# Reshaping a minibinder for phosphoglycolate phosphatase

The target is phosphoglycolate phosphatase from Myxococcales.

Target sequence: MGAMRPTVLLFDIDGTLVTTGGAGRRSMELAFQQLHGRPDACDSFKMSGMTDRAIVRKGLHAIGAEDSEAAIDALIAAYVAHLTQEVHRVDEQNYRVFPGMREAVREARSRAGFAVGLGTGNVREGARVKLERVSIYDQFDFGGFGCDNEDRVELIRCGAKAGAARLGLPMEECRVVIIGDTPKDVHAARGIGAECIGVGTGSYTPEVLMEAGATVAFPDFTHRDALAVLLGGR

Starting minibinder: MRRYEKVELDDGFYAVRDRETREWRAVLYYDEQKGAYFWYARRPGSRSSYDVTPVEEITEEEAERRLEAVLSQ

A model of the two together, with the target as the first chain:
């Protein structure tokens, strides 16, 4: 494993970079209330690791509504509108960047040959709203986002290609690393031939993430080895 | 006495892992939206978490065959 290899990092948002103190779930509930009178549409499944479009589609199916692209687009627009307000209704103690992540992003951005971006199921505007609340959105120069593809493997591939292009390389010549908190992040990383660093800051333990095939996993990024692995060192 | 067990980690996500150490051997993922199964595994003989087979889209019949082959060990 070469420490000087050009590297593309793709960070997930929810459960990886930040907790929004429930603002995301509440905004989804408000969107379904507004458009369908069904704030409970997403109660029967886990949202963790799903793209925003997949959540909305599954919520529509759960309430017996049609999942046309127009219906999905309308719910996404309503969700983002509510999210813009809801992120400011969560106390600072409950809306925070996970321990070690600010430092990890800062250190990676300071390194030559590193491209630091997002790999997220969030639609682009939702990602902006969530991360501006904690003043870190401007640290990410590119990303794979949920608005362009419902399939996490494909949105992560798009993010990886964008990062590699910023380094002047095809992604096949880069070390690509997905940082995430769910089995779906692990699958997406494996689907594009990338490494996956799992973090236990979401709904899944490091042990479960390793069982899903993560390259390594840590409780959070204060672990003494996490930064070294991220940066390609030992 | 079987060495490996299959466990569900999340909806449609199954790990095949060593029963005693819990070290993963393979993953079977069912993507509900695609209606398809996906498989990846540690390369035979490897002890590295970096040495993993490419993700392969497989049929349900192939998934059953692969699971039976590993779980019979």
């Amino acid at each position: 494993m070469g420490a000087m290899r050009p590297t593309v990092l793709l960070f997930d948002i929810d459960g990886t970079l930040v907790t929004t103190g429930g603002a995301g779930r509440r905004s989804m509930e408000l969107a379904f209330q507004q458009l369908h009178g069904r704030p409970d549409a997403c109660d029967s499944f886990k949202m963790s690791g799903m793209t925003d479009r997949a959540i909305v589609r599954k919520g529509l199916h759960a309430i017996g509504a049609e999942d046309s692209e127009a219906a999905i687009d309308a719910l996404i627009a309503a969700y983002v509108a509510h999210l813009t307000q809801e992120v400011h209704r969560v106390d600072e103690q409950n809306y925070r960047v996970f321990p070690g992540m600010r430092e990890a992003v800062r250190e990676a951005r300071s390194r030559a040959g590193f491209a630091v971006g997002l790999g997220t199921g969030n639609v682009r505007e939702g990602a902006r709203v969530k991360l501006e609340r904690v003043s870190i959105y401007d640290q990410f120069d590119f990303g794979g986002f949920g608005c362009d593809n419902e399939d996490r493997v494909e949105l992560i591939r798009c993010g990886a290609k964008a990062g590699a292009a910023r380094l002047g390389l095809p992604m096949e010549e880069c070390r690509v690393v997905i940082i995430g908190d769910t089995p779906k992040d692990v699958h997406a990383a494996r689907g594009i031939g990338a490494e996956c660093i799992g973090v236990g800051t979401g709904s899944y333990t490091p042990e479960v993430l390793m069982e899903a095939g993560a390259t390594v996993a840590f409780p959070d990024f204060t672990h003494r080895d996490a930064l070294a692995v991220l940066l390609g060192g030992r | 006495m079987r060495r490996y067990e299959k466990v569900e980690l999340d909806d449609g996500f199954y790990a095949v892992r060593d029963r005693e150490t819990r070290e993963w051997r393979a993953v079977l993922y069912y993507d509900e939206q695609k209606g398809a199964y996906f498989w990846y595994a540690r390369r035979p003989g490897s002890r590295s978490s970096y040495d993993v087979t490419p993700v392969e889209e497989i049929t349900e019949e192939e998934a059953e065959r692969r699971l039976e082959a590993v779980l019979s060990q």

Every structure here, and every verdict on whether binding rises, falls or holds, is computed rather than measured.

## Round 1: Ala15→Leu + Ser49→Leu

The Ala15→Leu + Ser49→Leu variant's predicted grip on the target is far looser than that of the parent sequence, the best design so far. In the parent, Ala15 on the second strand rests against target Glu211, while loop residue Ser49 hydrogen-bonds to target Arg190 and Thr215.

The variant cannot be placed reliably on the target. Leucine may be too bulky at 15, and it lacks serine's hydroxyl at 49, but either swap could be responsible. Neither is kept.

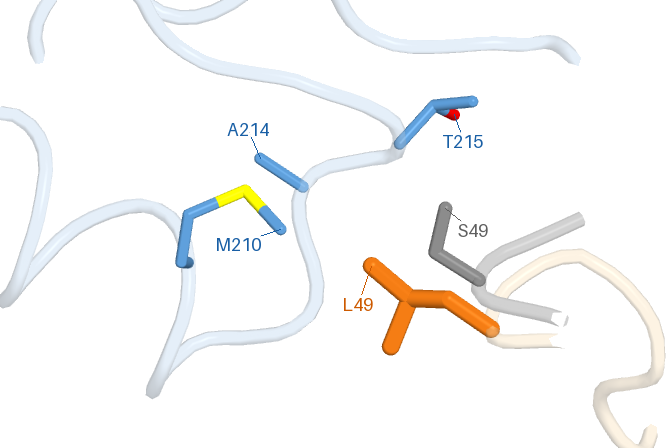
Ser49→Leu overlaid on the parent's pose, with the old side chain in gray, the new one in orange, and target Met210, Ala214 and Thr215 in blue. These views use one predicted model apiece and draw its polar contacts as dashes; the text follows the consensus of the predictions, so the two can differ.

## Round 2: Asp11→Ser + Trp24→Gln

The Asp11→Ser + Trp24→Gln change seems to hurt predicted binding badly. Both positions sit in loops. Asp11 only grazes target Lys58, and serine makes no lasting contact. Trp24 lies across target Glu211 and Gly213, whereas glutamine reaches only Glu211.

Glycine leaves the target's backbone exposed to a flat ring, so losing tryptophan is a plausible cost. The binder's Ser49 also lets go of target Thr215. The parent sequence stays.

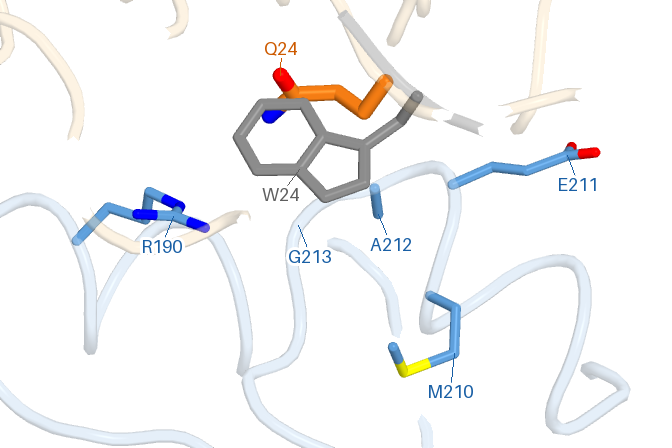
Trp24→Gln beside target Glu211, Ala212 and Gly213.

## Round 3: Arg17→Lys + Val52→Arg

With Arg17→Lys + Val52→Arg, the binder is predicted to bind much less tightly. Arg17, on the second strand, normally forms a salt bridge with target Glu211, and loop residue Val52 leans on target Arg190.

No dependable pose emerges for the variant. Lysine keeps the charge at 17 but shortens the reach, while arginine at 52 could repel the target's arginine. Both swaps are dropped.

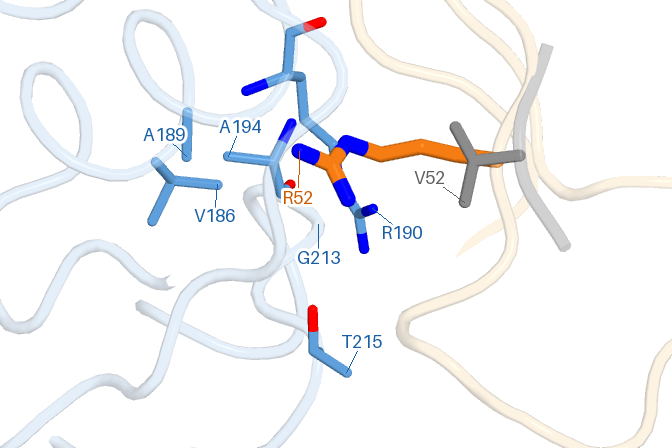
Val52→Arg overlaid on the parent's pose, near target Val186, Arg190 and Thr215.

## Round 4: Asp10→Ser + Ala15→Val

Relative to the parent sequence, Asp10→Ser + Ala15→Val is expected to be highly detrimental to binding. Asp10, on the first strand, pairs with target Lys184 and hydrogen-bonds to target Tyr204.

Serine gives up that negative charge, and valine adds a branch where Ala15 meets target Glu211. Either might matter, but the modelled complex is too uncertain to show new contacts. The parent stands.

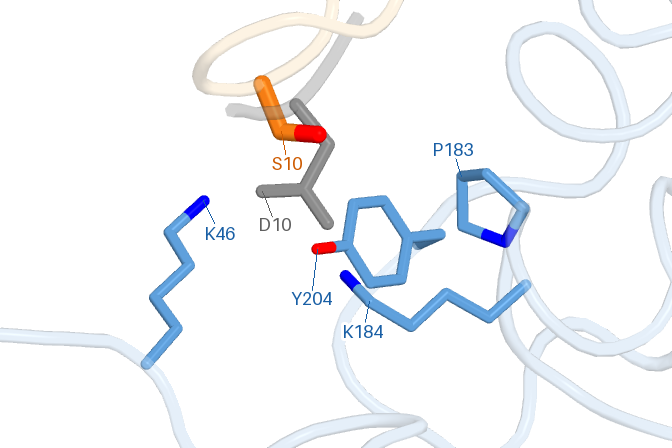
Asp10→Ser overlaid on the parent's pose, among target Lys46, Pro183, Lys184 and Tyr204.

## Round 5: Asp10→Glu + Val52→Ala

Asp10→Glu + Val52→Ala seems to leave predicted affinity about intact. Glutamate preserves the salt bridge to target Lys184 and the hydrogen bond to target Tyr204, and it also reaches target Pro183. This suggests that the site accepts an acid of either length.

Alanine at 52 only skims target Arg190, and the binder's Ser49 loses target Thr215, so gains and losses may cancel. The parent sequence is retained.

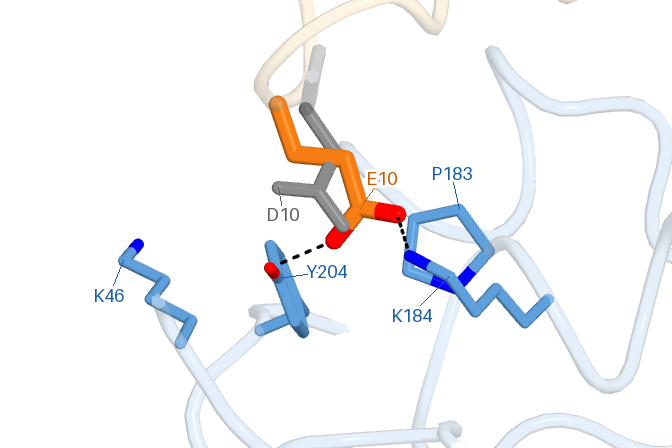
Asp10→Glu with target Lys46, Pro183, Lys184 and Tyr204.

## Round 6: Phe13→Arg + Trp24→Phe

The Phe13→Arg + Trp24→Phe variant's modelled grip is far looser than before. In the parent, Phe13 on the second strand nestles against target Pro183 and His187, two rings well suited to an aromatic partner.

Arginine brings a charge to that spot, while phenylalanine at 24 offers less surface to target Glu211 and Gly213. Without a trustworthy pose, these remain possible explanations. Neither swap carries forward.

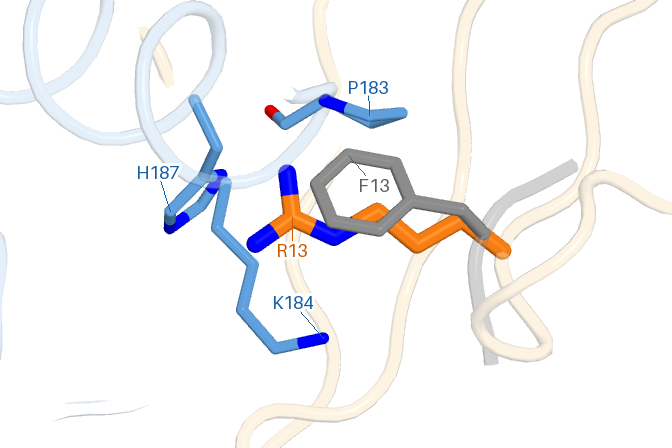
Phe13→Arg overlaid on the parent's pose, facing target Pro183, Lys184 and His187.

## Round 7: Leu9→Lys + Tyr50→Arg

The Leu9→Lys + Tyr50→Arg change is predicted to help. Leu9, on the first strand, touches target Val208, Glu211 and Ala212. Lysine keeps the Val208 contact and forms a salt bridge with Glu211. Loop residue Tyr50 rests on target Glu195 and Thr215, and arginine turns the first of these into a salt bridge, though it comes near the target's positive Arg5.

Elsewhere, binder Tyr40 gains a hydrogen bond to target His187, and binder Asp11 takes over from Asp10 against target Tyr204. Better charge pairing may explain the gain, but neither swap can be credited alone. This becomes the parent sequence.

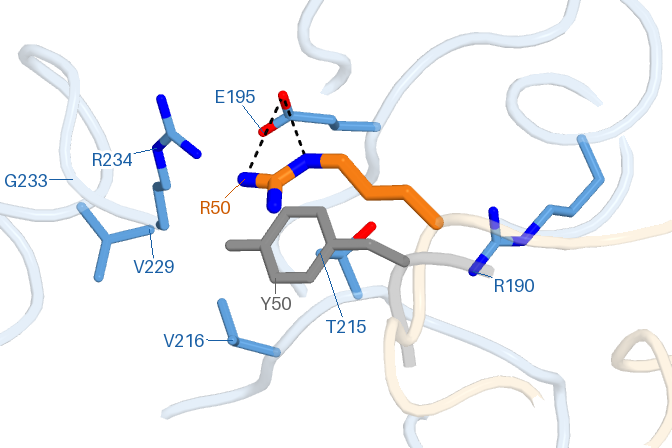
Tyr50→Arg near target Glu195, Thr215 and Arg234.

## Round 8: Lys9→Ile + Ser49→Asn

With Lys9→Ile + Ser49→Asn, the binder is computed to bind more tightly. Isoleucine gives up lysine's salt bridge and settles against the nonpolar target residues Val208 and Ala212, so a charge at 9 appears dispensable.

In the parent, Ser49 holds target Arg190 through its own backbone. Asparagine keeps that bond and adds hydrogen bonds to the backbone of target Ala214 and Thr215, a natural job for an amide. Binder Asp10 also regains target Tyr204 and pairs with target Lys46. Both swaps join the parent sequence.

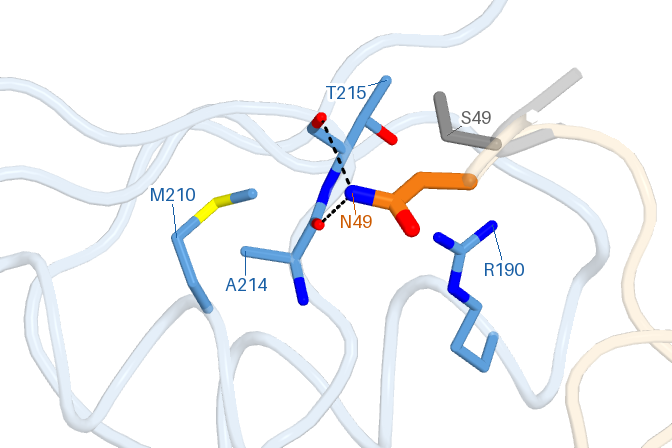
Ser49→Asn alongside target Arg190, Ala214 and Thr215.

## Round 9: Ala15→Gly + Arg17→Tyr

Compared with the new parent, Ala15→Gly + Arg17→Tyr is predicted to be very damaging to binding. Both original residues engage target Glu211. Glycine loses that contact, and tyrosine merely brushes the glutamate, with no charge to sustain arginine's salt bridge.

Binder Ile9 also slips off target Val208. A new hydrogen bond from binder Trp24 to the backbone of target Met210 apparently cannot compensate, and the pair is discarded.

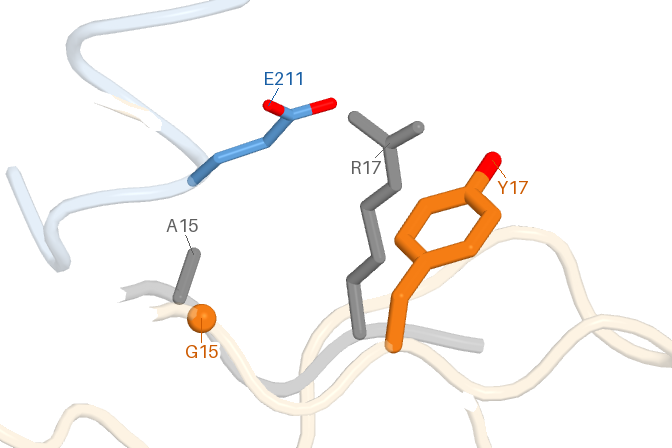
Ala15→Gly + Arg17→Tyr opposite target Glu211.

## Round 10: Phe13→Asp + Tyr40→Val

Phe13→Asp + Tyr40→Val sharply diminishes predicted affinity. Phe13 covers target Pro183, His187 and Ala212, of which aspartate retains only His187. Tyr40, on the fourth strand, lies against target His187 and Arg190 and hydrogen-bonds to the backbone of target Ala212. The shorter valine keeps none of this.

Removing both rings probably hollows out the middle of the interface. The parent is unchanged.

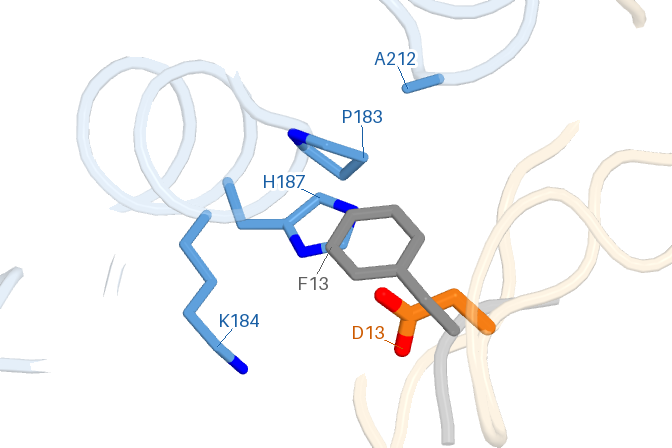
Phe13→Asp with target Pro183, His187 and Ala212.

## Round 11: Asn49→Tyr + Val55→Leu

The Asn49→Tyr + Val55→Leu variant's predicted grip is looser than the parent's. Tyrosine touches target Met210 and Thr215 and keeps the backbone bond to target Arg190, but it forfeits asparagine's hydrogen bonds to the target backbone. At loop position 55, leucine keeps target Gly191 while trading target Arg190 for His187.

Polar bonds may be worth more than bulk at 49, although the second swap clouds that reading. Neither is adopted.

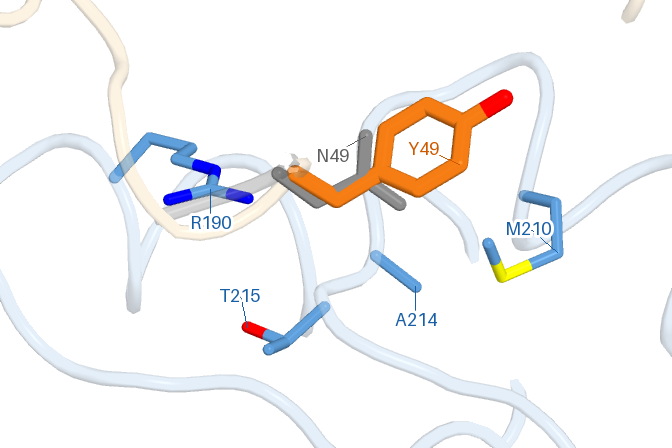
Asn49→Tyr beside target Met210, Ala214 and Thr215.

## Round 12: Asp10→Asn + Tyr29→His

The Asp10→Asn + Tyr29→His change is expected to hurt a great deal. Asp10 now pairs with target Lys46 and Lys184, and Tyr29 on the third strand rests against target His187.

The variant finds no convincing position on the target. Asparagine has aspartate's shape without its charge, so the result fits the preference for an acid suggested by rounds 4 and 5. The smaller ring at 29 could also contribute. The parent stays.

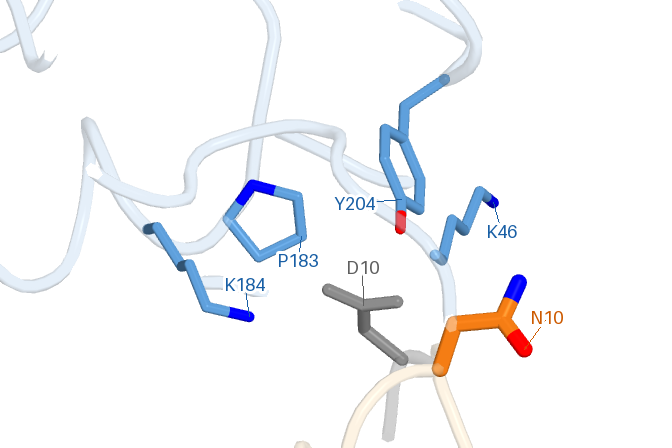
Asp10→Asn near target Lys46, Lys184 and Tyr204.

## Round 13: Arg22→Asn + Val27→Pro

With Arg22→Asn + Val27→Pro, the modelled binder holds the target far less tightly. Loop residue Arg22 forms a salt bridge with target Glu211, which asparagine loses. Val27, on the third strand, sits on target Ala212, while proline makes only glancing contact.

Proline also lacks the backbone NH used in strand pairing, so it may distort the sheet. Binder Asn49 picks up extra contacts, but the pair is rejected.

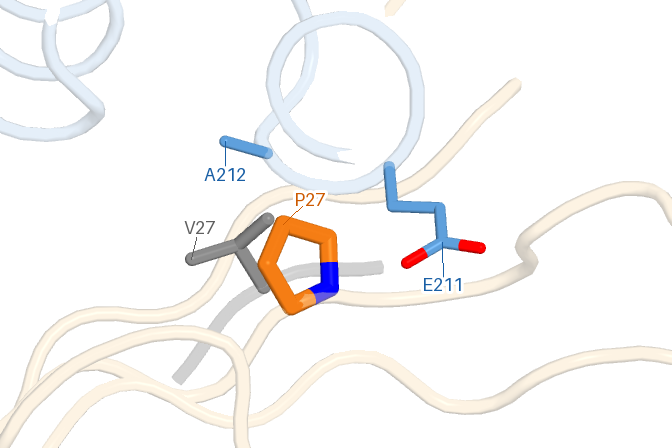
Val27→Pro next to target Glu211 and Ala212.

## Round 14: Ser46→Asp + Val52→Pro

Relative to the parent sequence, Ser46→Asp + Val52→Pro is predicted to benefit binding. The contacts do not explain why. Neither residue at loop position 46 steadily touches the target, and proline leans on target Arg190 just as valine does.

Proline may stiffen the loop in a useful shape, or aspartate may act indirectly. Both swaps carry forward into the parent sequence.

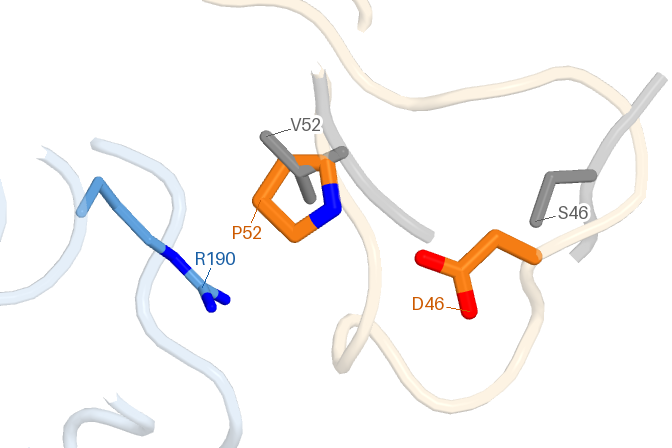
Ser46→Asp + Val52→Pro, shown with target Arg190.

## Round 15: Lys34→Arg + Phe38→Leu

Lys34→Arg + Phe38→Leu greatly diminishes computed affinity. Locally, little changes. Arginine keeps loop residue Lys34's salt bridge to target Asp151, though with less packing, and leucine on the fourth strand meets target His187 more fully than Phe38 does.

The cost may lie farther away: binder Tyr29, Asn49 and Pro52 lose their packing against target His187, Thr215 and Arg190, respectively. Other contacts form with that arginine, suggesting a shifted fit. The parent is kept.

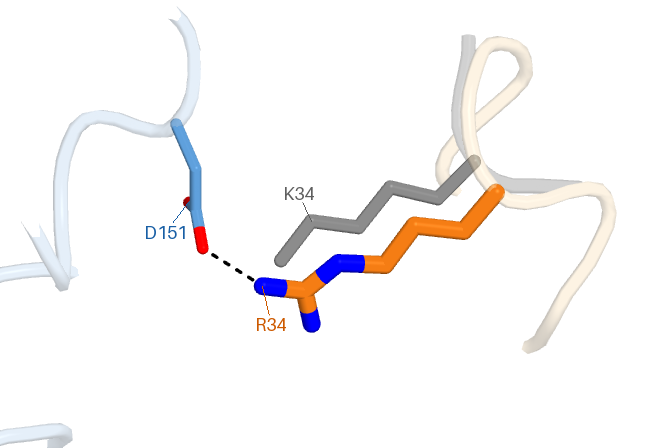
Lys34→Arg facing target Asp151.

## Round 16: Ala15→Arg + Arg17→Lys

The Ala15→Arg + Arg17→Lys variant's expected grip is much looser than before. Both new side chains could in principle pair with target Glu211, which Ala15 and Arg17 contact in the parent, yet no reliable complex results.

Crowding at 15 would fit rounds 1 and 4, but lysine at 17 also features in round 3, so the blame is unresolved. Both swaps are set aside.

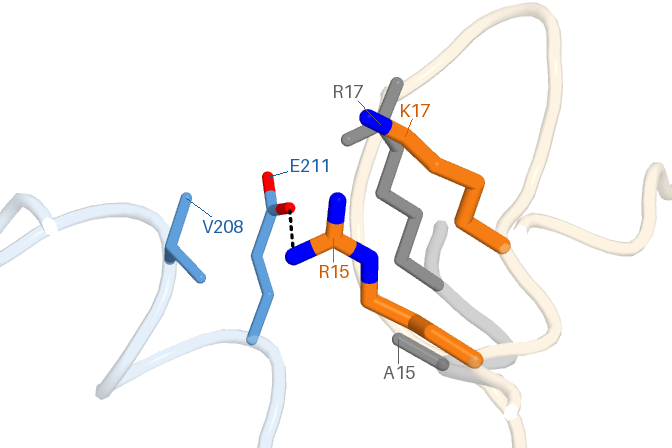
Ala15→Arg + Arg17→Lys near target Val208 and Glu211.

## Round 17: Phe13→Leu + Arg50→Tyr

The Phe13→Leu + Arg50→Tyr change seems to hurt predicted binding. Leucine loses phenylalanine's contact with target His187 and only just reaches target Pro183 and Ala212, so being hydrophobic may not be enough here.

Tyrosine at 50 lies against target Glu195, Thr215 and Arg234. It removes a positive charge near Arg234 but also the salt bridge to Glu195. The parent sequence holds.

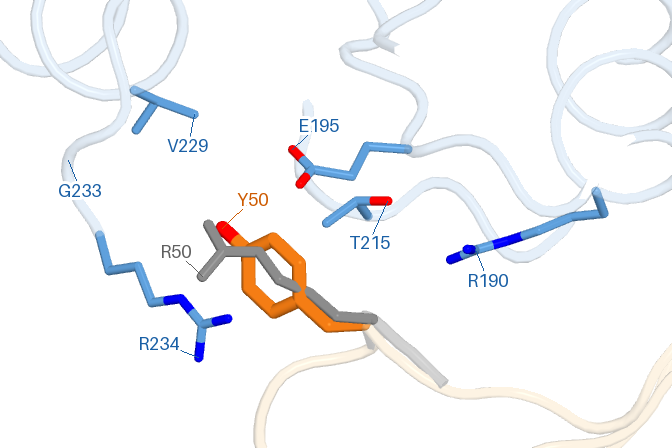
Arg50→Tyr among target Glu195, Thr215 and Arg234.

## The final design

The best design comes from round 14 and is predicted to bind far better than the start. It carries Leu9→Ile + Ser46→Asp + Ser49→Asn + Tyr50→Arg + Val52→Pro.

Final sequence: MRRYEKVEIDDGFYAVRDRETREWRAVLYYDEQKGAYFWYARRPGDRSNRDPTPVEEITEEEAERRLEAVLSQ

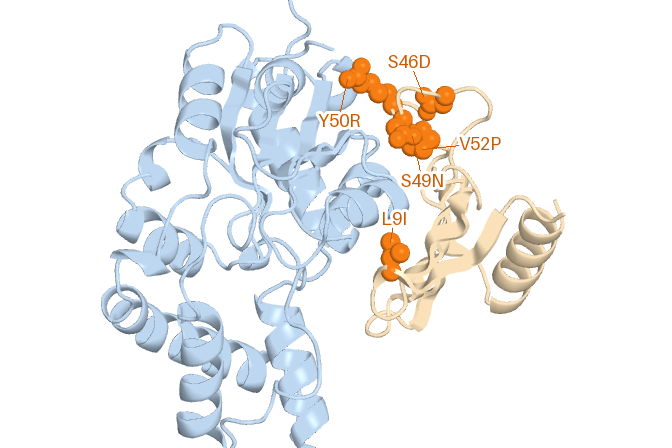
The final complex, with the target in pale blue, the binder in pale orange, and side chains that differ from the start as orange spheres.

## What this target wants

Because the swaps come in pairs, preferences at single positions are inferences. The predictions favor an aromatic center, with binder Phe13, Tyr29 and Tyr40 around target His187 and binder Trp24 over target Gly213. Next to it, the binder's nonpolar Ile9 and Val27 cover the target's Val208 and Ala212 patch.

Around that center, they favor complementary charges: an acid at binder position 10 for target Lys46 and Lys184, and arginines at 17 and 50 for target Glu211 and Glu195. The binder's loop does best with Asn49 bonding to the target backbone, accompanied by Asp46 and Pro52.

The predictions argue against removing the central rings, neutralizing binder position 10, replacing the small Ala15, or putting proline in the strand at 27. Even swaps that preserve charge or hydrophobicity deserve caution, since this surface appears to care about shape as well.